Client: The target is a class II glutamine amidotransferase from an Acidobacteriota bacterium, with this sequence: MPVRTCARSASPGMSVIETNVHPFVYDRFMWMHNGAVANFERIKRRLRESLKDEFYNMIMGTTDSEHAFALFLNNVRVPFGEARGDDLRASLVETIARLNEWTRAAGILEPSHYNFAVTDGQSIVVSRYSSAAGQPANSLHISRGLRFECLPDGVCDMHTVKAQEQAAAVIVSSERLTDDKDDWLDVPDNHTVTVTPDLNVQVEAINL

The starting antibody Fv, numbered sequentially along each chain, is: VH: EVQLQQSGAELVKPGASVKLSCTASGFTSDSEPTHWVKQRPEQGLEWIGRINPKSGKTKYDPKFQGKATITADTSSNSAYLQLSSLTSEDTAVYYCSRKEEKTDREYWGQGTLVTVSA VL: DIQMTQSPSSLSASLGGKVTITCKASQDVSVFLAWYQHKPGKGPRLLIHYIKVPAPGIPSRFSGSGSGRDYSFSISNLEPEDIATYYCLQFYSLWTFGGGTKLEIK

Predicted complex (target, then binder):
Amino acid sequence: MPVRTCARSASPGMSVIETNVHPFVYDRFMWMHNGAVANFERIKRRLRESLKDEFYNMIMGTTDSEHAFALFLNNVRVPFGEARGDDLRASLVETIARLNEWTRAAGILEPSHYNFAVTDGQSIVVSRYSSAAGQPANSLHISRGLRFECLPDGVCDMHTVKAQEQAAAVIVSSERLTDDKDDWLDVPDNHTVTVTPDLNVQVEAINL
Amino acid sequence: EVQLQQSGAELVKPGASVKLSCTASGFTSDSEPTHWVKQRPEQGLEWIGRINPKSGKTKYDPKFQGKATITADTSSNSAYLQLSSLTSEDTAVYYCSRKEEKTDREYWGQGTLVTVSA
Amino acid sequence: DIQMTQSPSSLSASLGGKVTITCKASQDVSVFLAWYQHKPGKGPRLLIHYIKVPAPGIPSRFSGSGSGRDYSFSISNLEPEDIATYYCLQFYSLWTFGGGTKLEIK
């Protein structure tokens, strides 16, 4: 049931596959969260106070996920139209750092789970992160291929990239959506993964 | 305890076939691929292929097409490597490998020595 | 088919020292590059995957770097247990091991 999915095609018409997930949207960005900010109500005011008016006013609901998205948008250091994958990654890591700082300052001992996925239609950045030592964060998987296809019998396939070919489709999901595990990159614990417009993949540790 | 246990050493004649086994225990998922790797004496590692035990899908290095057949039996948590038309070039230690999904750890069997001798 | 050219084929170093091994791929393999340790009588052991990410439980003295077609692996503060053969692996398309580097410690 709690499957989180974000997909991107290399062609200009980006397609998002929403399986049991309702992404938040602002401007060119789509945002998804698998997890929770522990005792979010205890840090919500501090988070809201840190936001520029634009992002404070975009919040329509009460969820931790929407607030984390507003914080992410607030942390982007360049105009949205000029942002590249490393700018998005920097904002994502800063968002995680601020959430950790505030939960720690509030004395919250429960782990928070910051598996985030964000795209601006050009790049995809994901995080797999838990604030607690000793346990891996919830799983996160990335598939790359020429084309994603589901057959009527429910069997899905990611058509593989051969040598000298470039990937044309990317899927990010909390669970693998095909029965071939070689179709999927497993995001390492406490890392980000950035998928650039040319569908290159970068894996970086989250150092806080 | 998570482990991969491989079948015992084999001494076989040229032209025969042999089937090696790799049995998984303690894994939380039955759908992780099992990989097979060959090491000839004084040589490096060579990937043979892998199988997804749930779907039965296989992939092979082209050098092993026709030589190797990888199968799996989910009821016994085992994968198998069959080598046909054995020659002295098939004398090697054969390893299986599988990842444990929950811990992200990669496990390897202890290796099976196949000796092809007249 | 992707080729992996690993160098050097053998290496000798002092205890407590540092060594670096390189692999060159016949094409860009993105982040799908790993490093393995292999000792006689045991199965291979994954040390580094995704170019520079340590496998679970691997000490920080093992490290990796690289991009495009050129990749490096280093061991610092060499210990007697590091005597082994080391392999790069590309897993971008199928699997291909490099030729291996035999490490001796004197």

Consultant: All the structures and binding effects we discuss are predicted, not measured.

Client: What does heavy R105F + light F32T do? Heavy R105 has no lasting target contact, and light F32 rests against target L185.

Consultant: The pair is predicted to be beneficial and becomes the running best. Heavy F105 stays clear of the target, while light T32 still meets L185. Light I2, Y50 and Y92 gain contacts with target A163, D186 and R144, respectively. A smaller residue at light 32 may let its neighbors approach, but neither substitution is isolated.

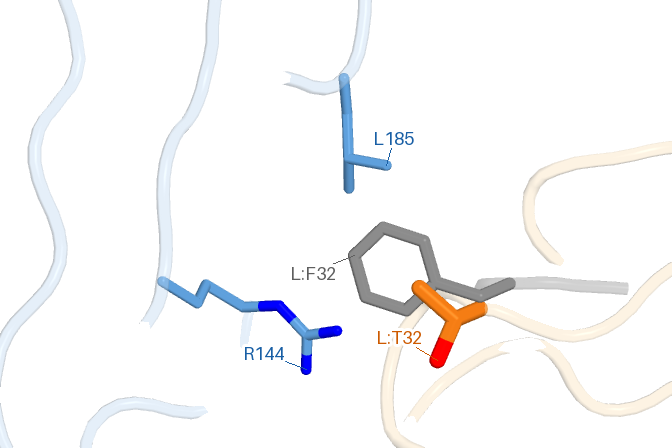
Light F32T near target R144 and L185, with the old side chain gray, the new one orange and target residues blue. Only one of the repeated predictions is pictured each time, with dashes for its possible hydrogen bonds; the discussion ignores those that don't recur across predictions.

Client: And light T32D, replacing that threonine beside target L185?

Consultant: The prediction is beneficial, making this the running best. Light D32 forms a salt bridge with target R144, and the pose shifts. Heavy E32 takes over from heavy E101 in pairing with target R176, while heavy S31 and N52 lose hydrogen bonds. Matching the arginine's charge probably outweighs those losses.

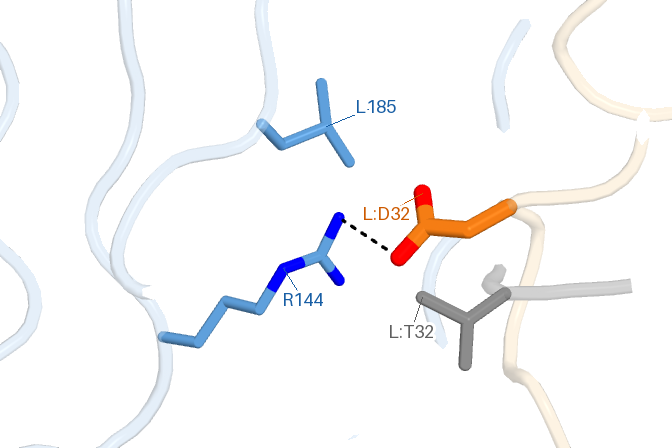
Light T32D with target R144 and L185.

Client: What about light V53H + L94H? Light V53 lies against target P188 and H191, and light L94's backbone hydrogen-bonds to target D182.

Consultant: That is predicted to be strongly deleterious, with no reliable binding arrangement. A larger, polar histidine may fit poorly in the valine's place, though either substitution could be responsible.

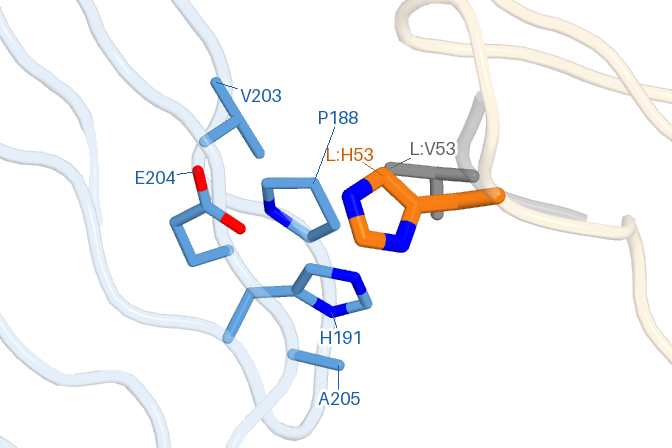
Light V53H overlaid on the earlier pose, with target P188, H191 and V203.

Client: How does heavy E32K + N52W fare? Heavy E32 pairs with target R176, and heavy N52 grazes target D179.

Consultant: It comes out as severely deleterious, and its modelled placement is too uncertain to read contacts from. Lysine would put positive charge near target R176 and K181, and tryptophan might crowd the loop around D179.

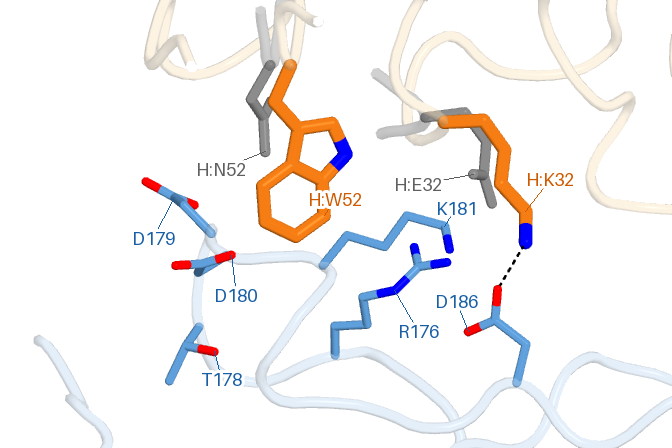
Heavy E32K + N52W with target R176, D179 and K181.

Client: What about light L94A alone, where the backbone bonds to target D182?

Consultant: The predicted effect is neutral, so leucine stays. Alanine keeps the backbone bond, and heavy K59 gains a salt bridge to D182. A main-chain contact evidently has little need of the leucine side chain.

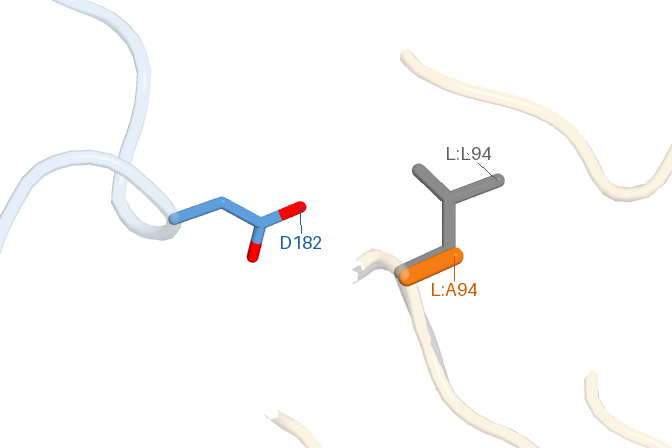
Light L94A with target D182.

Client: And heavy K99R + T103E? Heavy K99 pairs with target D186, near the positive R176 and K181, while heavy T103 brushes target P136.

Consultant: This mutant is predicted to be neutral and is not kept. Heavy R99 preserves the salt bridge but also nears target R128, another positive charge. Heavy E103 only skims P136. Heavy E101 gains a hydrogen bond to target H141, while heavy D104 loses its salt bridge to R128, so gains and losses may cancel.

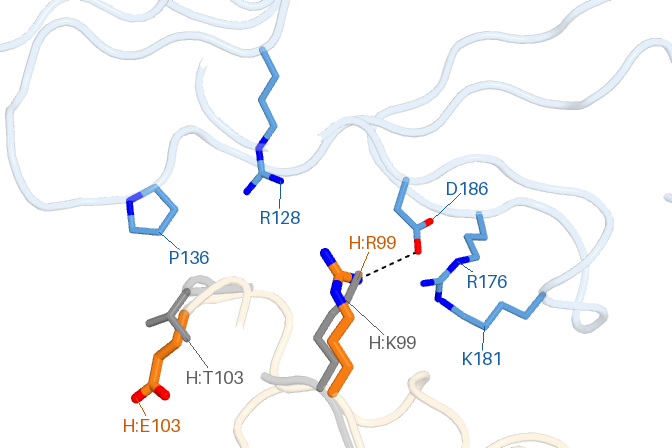
Heavy K99R + T103E with target R128, P136 and D186.

Client: How about light V31I + K52L? Light V31 sits against target V201 and V203, and light K52 forms a salt bridge with target E204.

Consultant: Expect a deleterious effect. Light I31 touches target L185 and V203 but loses V201, and light L52 exchanges the salt bridge for contact with V203. The extra hydrophobic bulk apparently fails to repay what is lost.

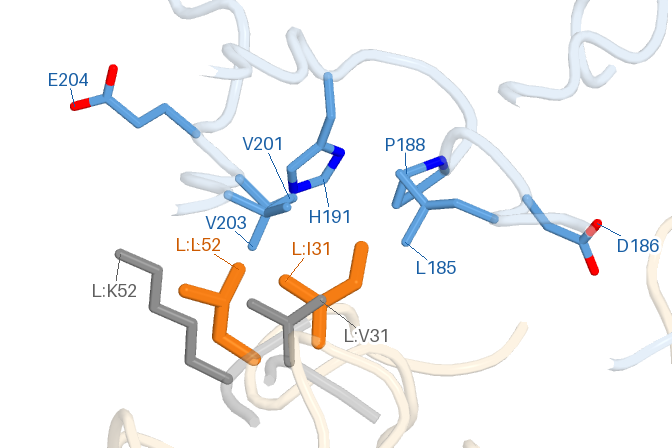
Light V31I + K52L with target L185, V201, V203 and E204.

Client: What happens with light Y92L, where the tyrosine leans on target R144?

Consultant: Neutral is the prediction, and the running best stands. Leucine leans on R144 too, suggesting that this contact needs neither the ring nor its hydroxyl.

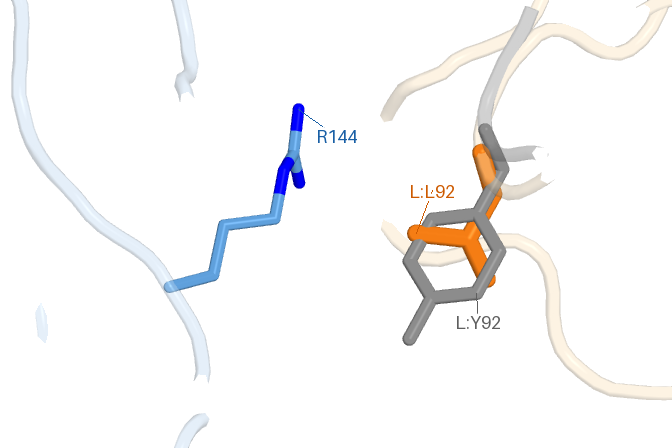
Light Y92L with target R144.

Client: And heavy K102L + light Y92R? The lysine is just within reach of target R128 and P136, and the tyrosine still lies against R144.

Consultant: Together they are predicted to be beneficial, and both enter the running best. Heavy L102 nestles against P136, and its backbone hydrogen-bonds to R128. Light R92 keeps contact with R144 despite their like charges and hydrogen-bonds to the backbone of target D182. Removing a positive charge near R128 may help, as may the new bonds, but the credit cannot be divided.

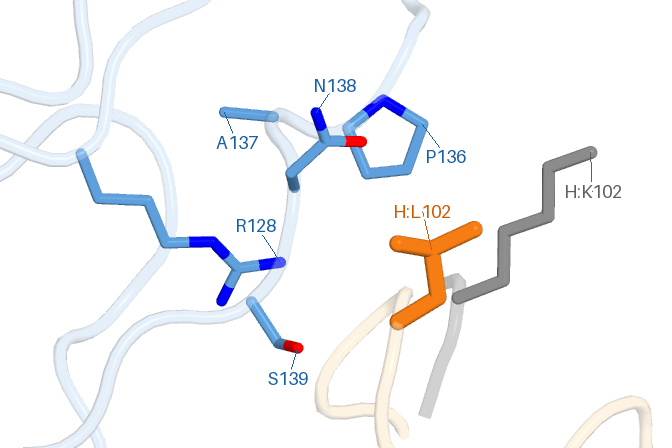
Heavy K102L with target R128 and P136.

Client: What of heavy F105R + light F91Y? Heavy F105 has no persistent target contact, and light F91 only grazes target D182.

Consultant: They are predicted to be neutral and are not adopted. Neither position changes its contacts. Since restoring heavy R105 costs nothing evident here, the first mutant's gain may owe more to light F32T.

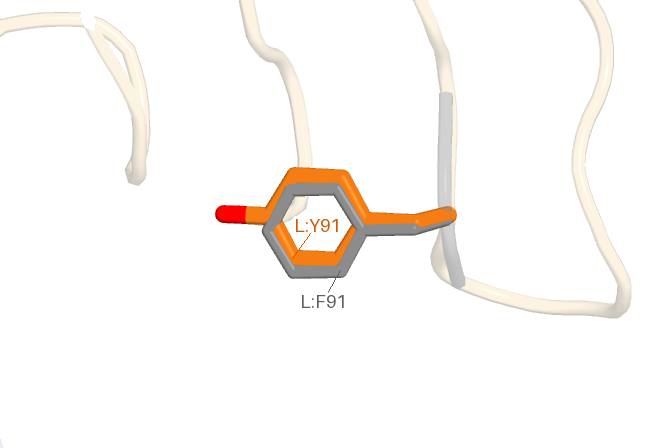
Light F91Y, with no target residue close enough to draw.

Client: How does heavy S31Q + R50I do? Heavy S31's backbone bonds to target R176, and heavy R50 forms salt bridges with target D180 and D182.

Consultant: The predicted effect is highly deleterious, leaving no trustworthy pose. Isoleucine cannot pair with those aspartates, whereas glutamine could in principle keep a backbone bond. That makes R50I the likelier cause, though it is not isolated.

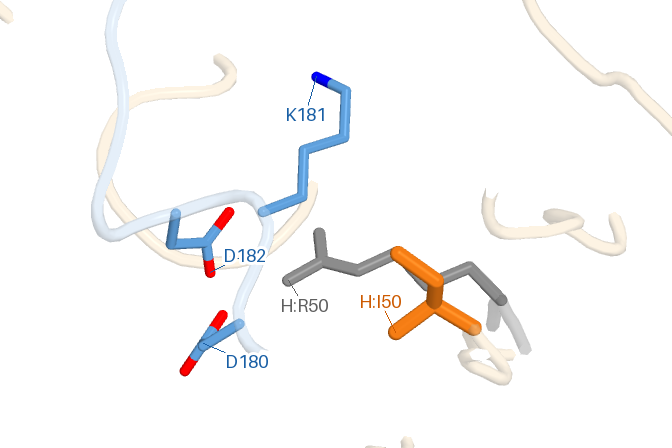
Heavy R50I with target D180, K181 and D182.

Client: And light D32F + R92Y? Light D32 pairs with target R144, while light R92 touches R144 and bonds to target D182's backbone.

Consultant: Restoring these starting residues is predicted to be strongly deleterious, and the pose changes. Light F32 meets target L185 and V203, while light Y92 touches R144 and L185 and bonds to R144 through its backbone. These contacts seem a poor exchange for the salt bridge and the bond to D182.

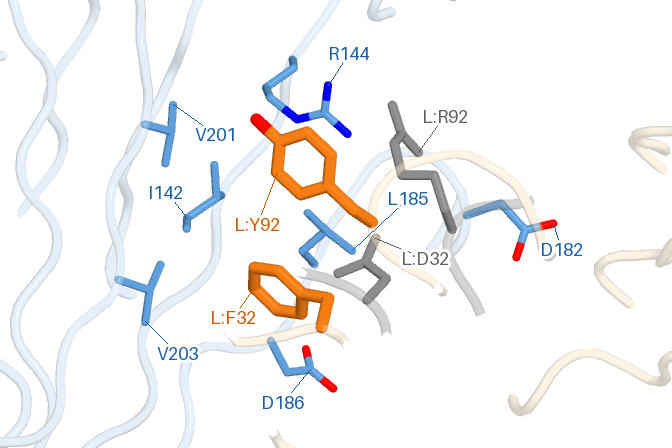
Light D32F + R92Y with target R144, D182, L185 and V203.

Client: What about heavy P33K + T103I? Heavy P33 rests against target K181, and heavy T103 brushes target P136.

Consultant: This pair is predicted to be very deleterious, with no dependable docking. Lysine would bring like charge beside K181 and remove a proline that may shape the loop. A contribution from T103I cannot be excluded.

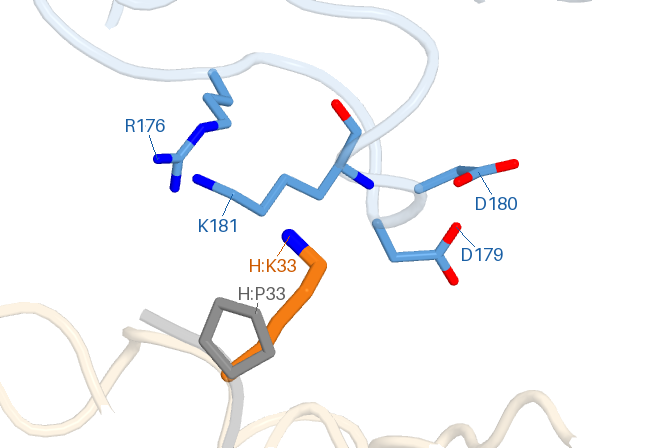
Heavy P33K overlaid on the earlier pose, with target R176 and K181.

Client: And light Y50Q? The tyrosine covers target L185 and P188 and hydrogen-bonds to target D186's backbone.

Consultant: On its own it is predicted to be strongly deleterious. Glutamine keeps the hydrogen bond and P188 but loses L185. Heavy E101 and L102 also lose their bonds to target S139 and R128, although heavy K59 gains a salt bridge to D182. The broad ring probably seats the interface in a way the hydrogen bond alone cannot.

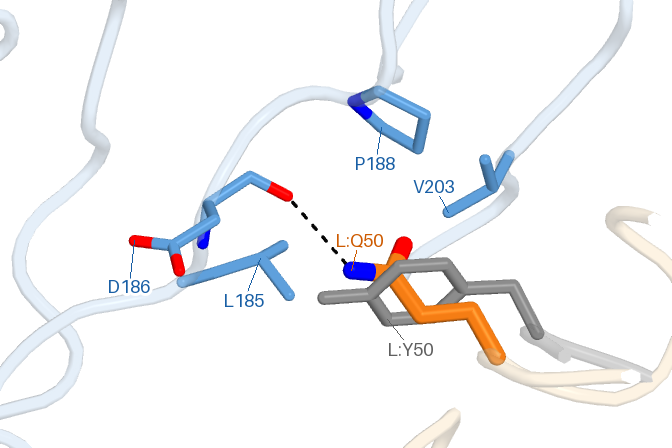
Light Y50Q with target L185, D186 and P188.

Client: What does light Y50R do at that same site by target L185, D186 and P188?

Consultant: Arginine is also predicted to be severely deleterious, and no convincing pose emerges. Despite the nearby aspartate, a flexible, charged side chain seems unable to replace the ring over this nonpolar patch.

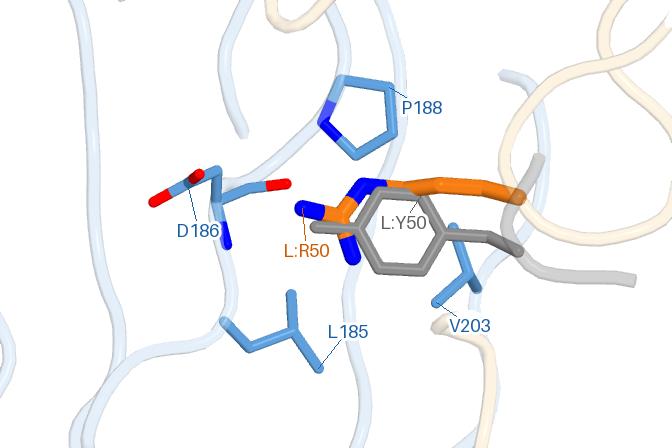
Light Y50R overlaid on the earlier pose, with target L185, D186 and P188.

Client: How about heavy T103L + light K52I? Heavy T103 skims target P136, and light K52 now only grazes target V203 and E204.

Consultant: The outcome is predicted to be deleterious. Heavy L103 and light I52 make only glancing contact with P136 and V203, respectively. The backbone bond to target R128 passes from heavy L102 to E101, and heavy K99 no longer sits near like charges. These contacts do not clearly explain the decline, though both mutants that replace light K52 with a hydrophobic residue lose ground.

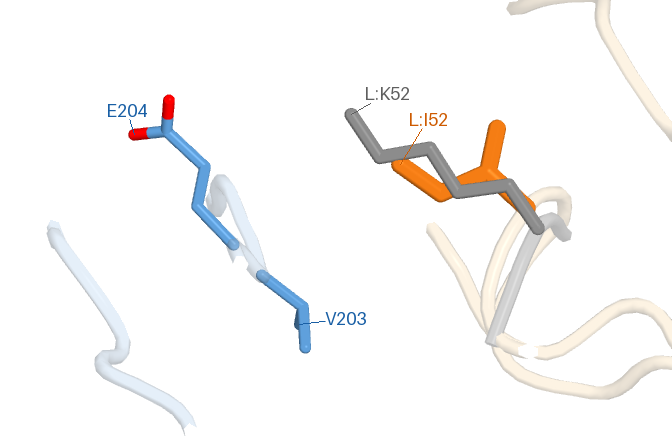
Light K52I with target V203 and E204.

Client: Which design is best overall?

Consultant: The one carrying heavy K102L + R105F and light F32D + Y92R. It is predicted to bind far better than the start, with a confidently modelled interface: VH: EVQLQQSGAELVKPGASVKLSCTASGFTSDSEPTHWVKQRPEQGLEWIGRINPKSGKTKYDPKFQGKATITADTSSNSAYLQLSSLTSEDTAVYYCSRKEELTDFEYWGQGTLVTVSA VL: DIQMTQSPSSLSASLGGKVTITCKASQDVSVDLAWYQHKPGKGPRLLIHYIKVPAPGIPSRFSGSGSGRDYSFSISNLEPEDIATYYCLQFRSLWTFGGGTKLEIK

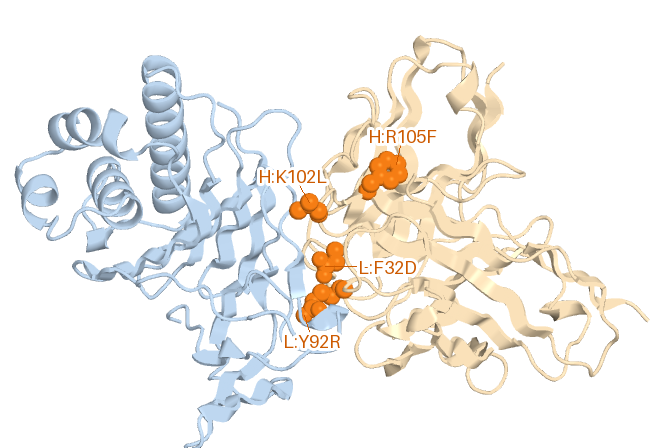
The final complex, with the target pale blue, the binder pale orange and side chains that differ from the start as orange spheres.

Client: What does this target want from a binder?

Consultant: The predictions favor matched charges around a nonpolar patch. The clearest single-substitution evidence supports aspartate at light 32 for target R144, and tyrosine at light 50 over target L185 and P188. Compact valines at light 31 and 53 cover target V201, V203, P188 and H191.

With evidence only from paired substitutions, they also favor heavy R50 facing target D180 and D182, heavy E32 facing R176 and K181, heavy P33 against K181, and a positive residue at heavy 99 for D186. Heavy L102 by P136 and light R92 by D182's backbone help as a pair.

Light 91 and 94 and heavy 105 appear more forgiving, though light L94H appears in a strongly deleterious pair. The predictions argue against replacing light Y50 with a flexible polar residue, adding lysine near target R176 and K181, or trading charged partners for hydrophobic bulk.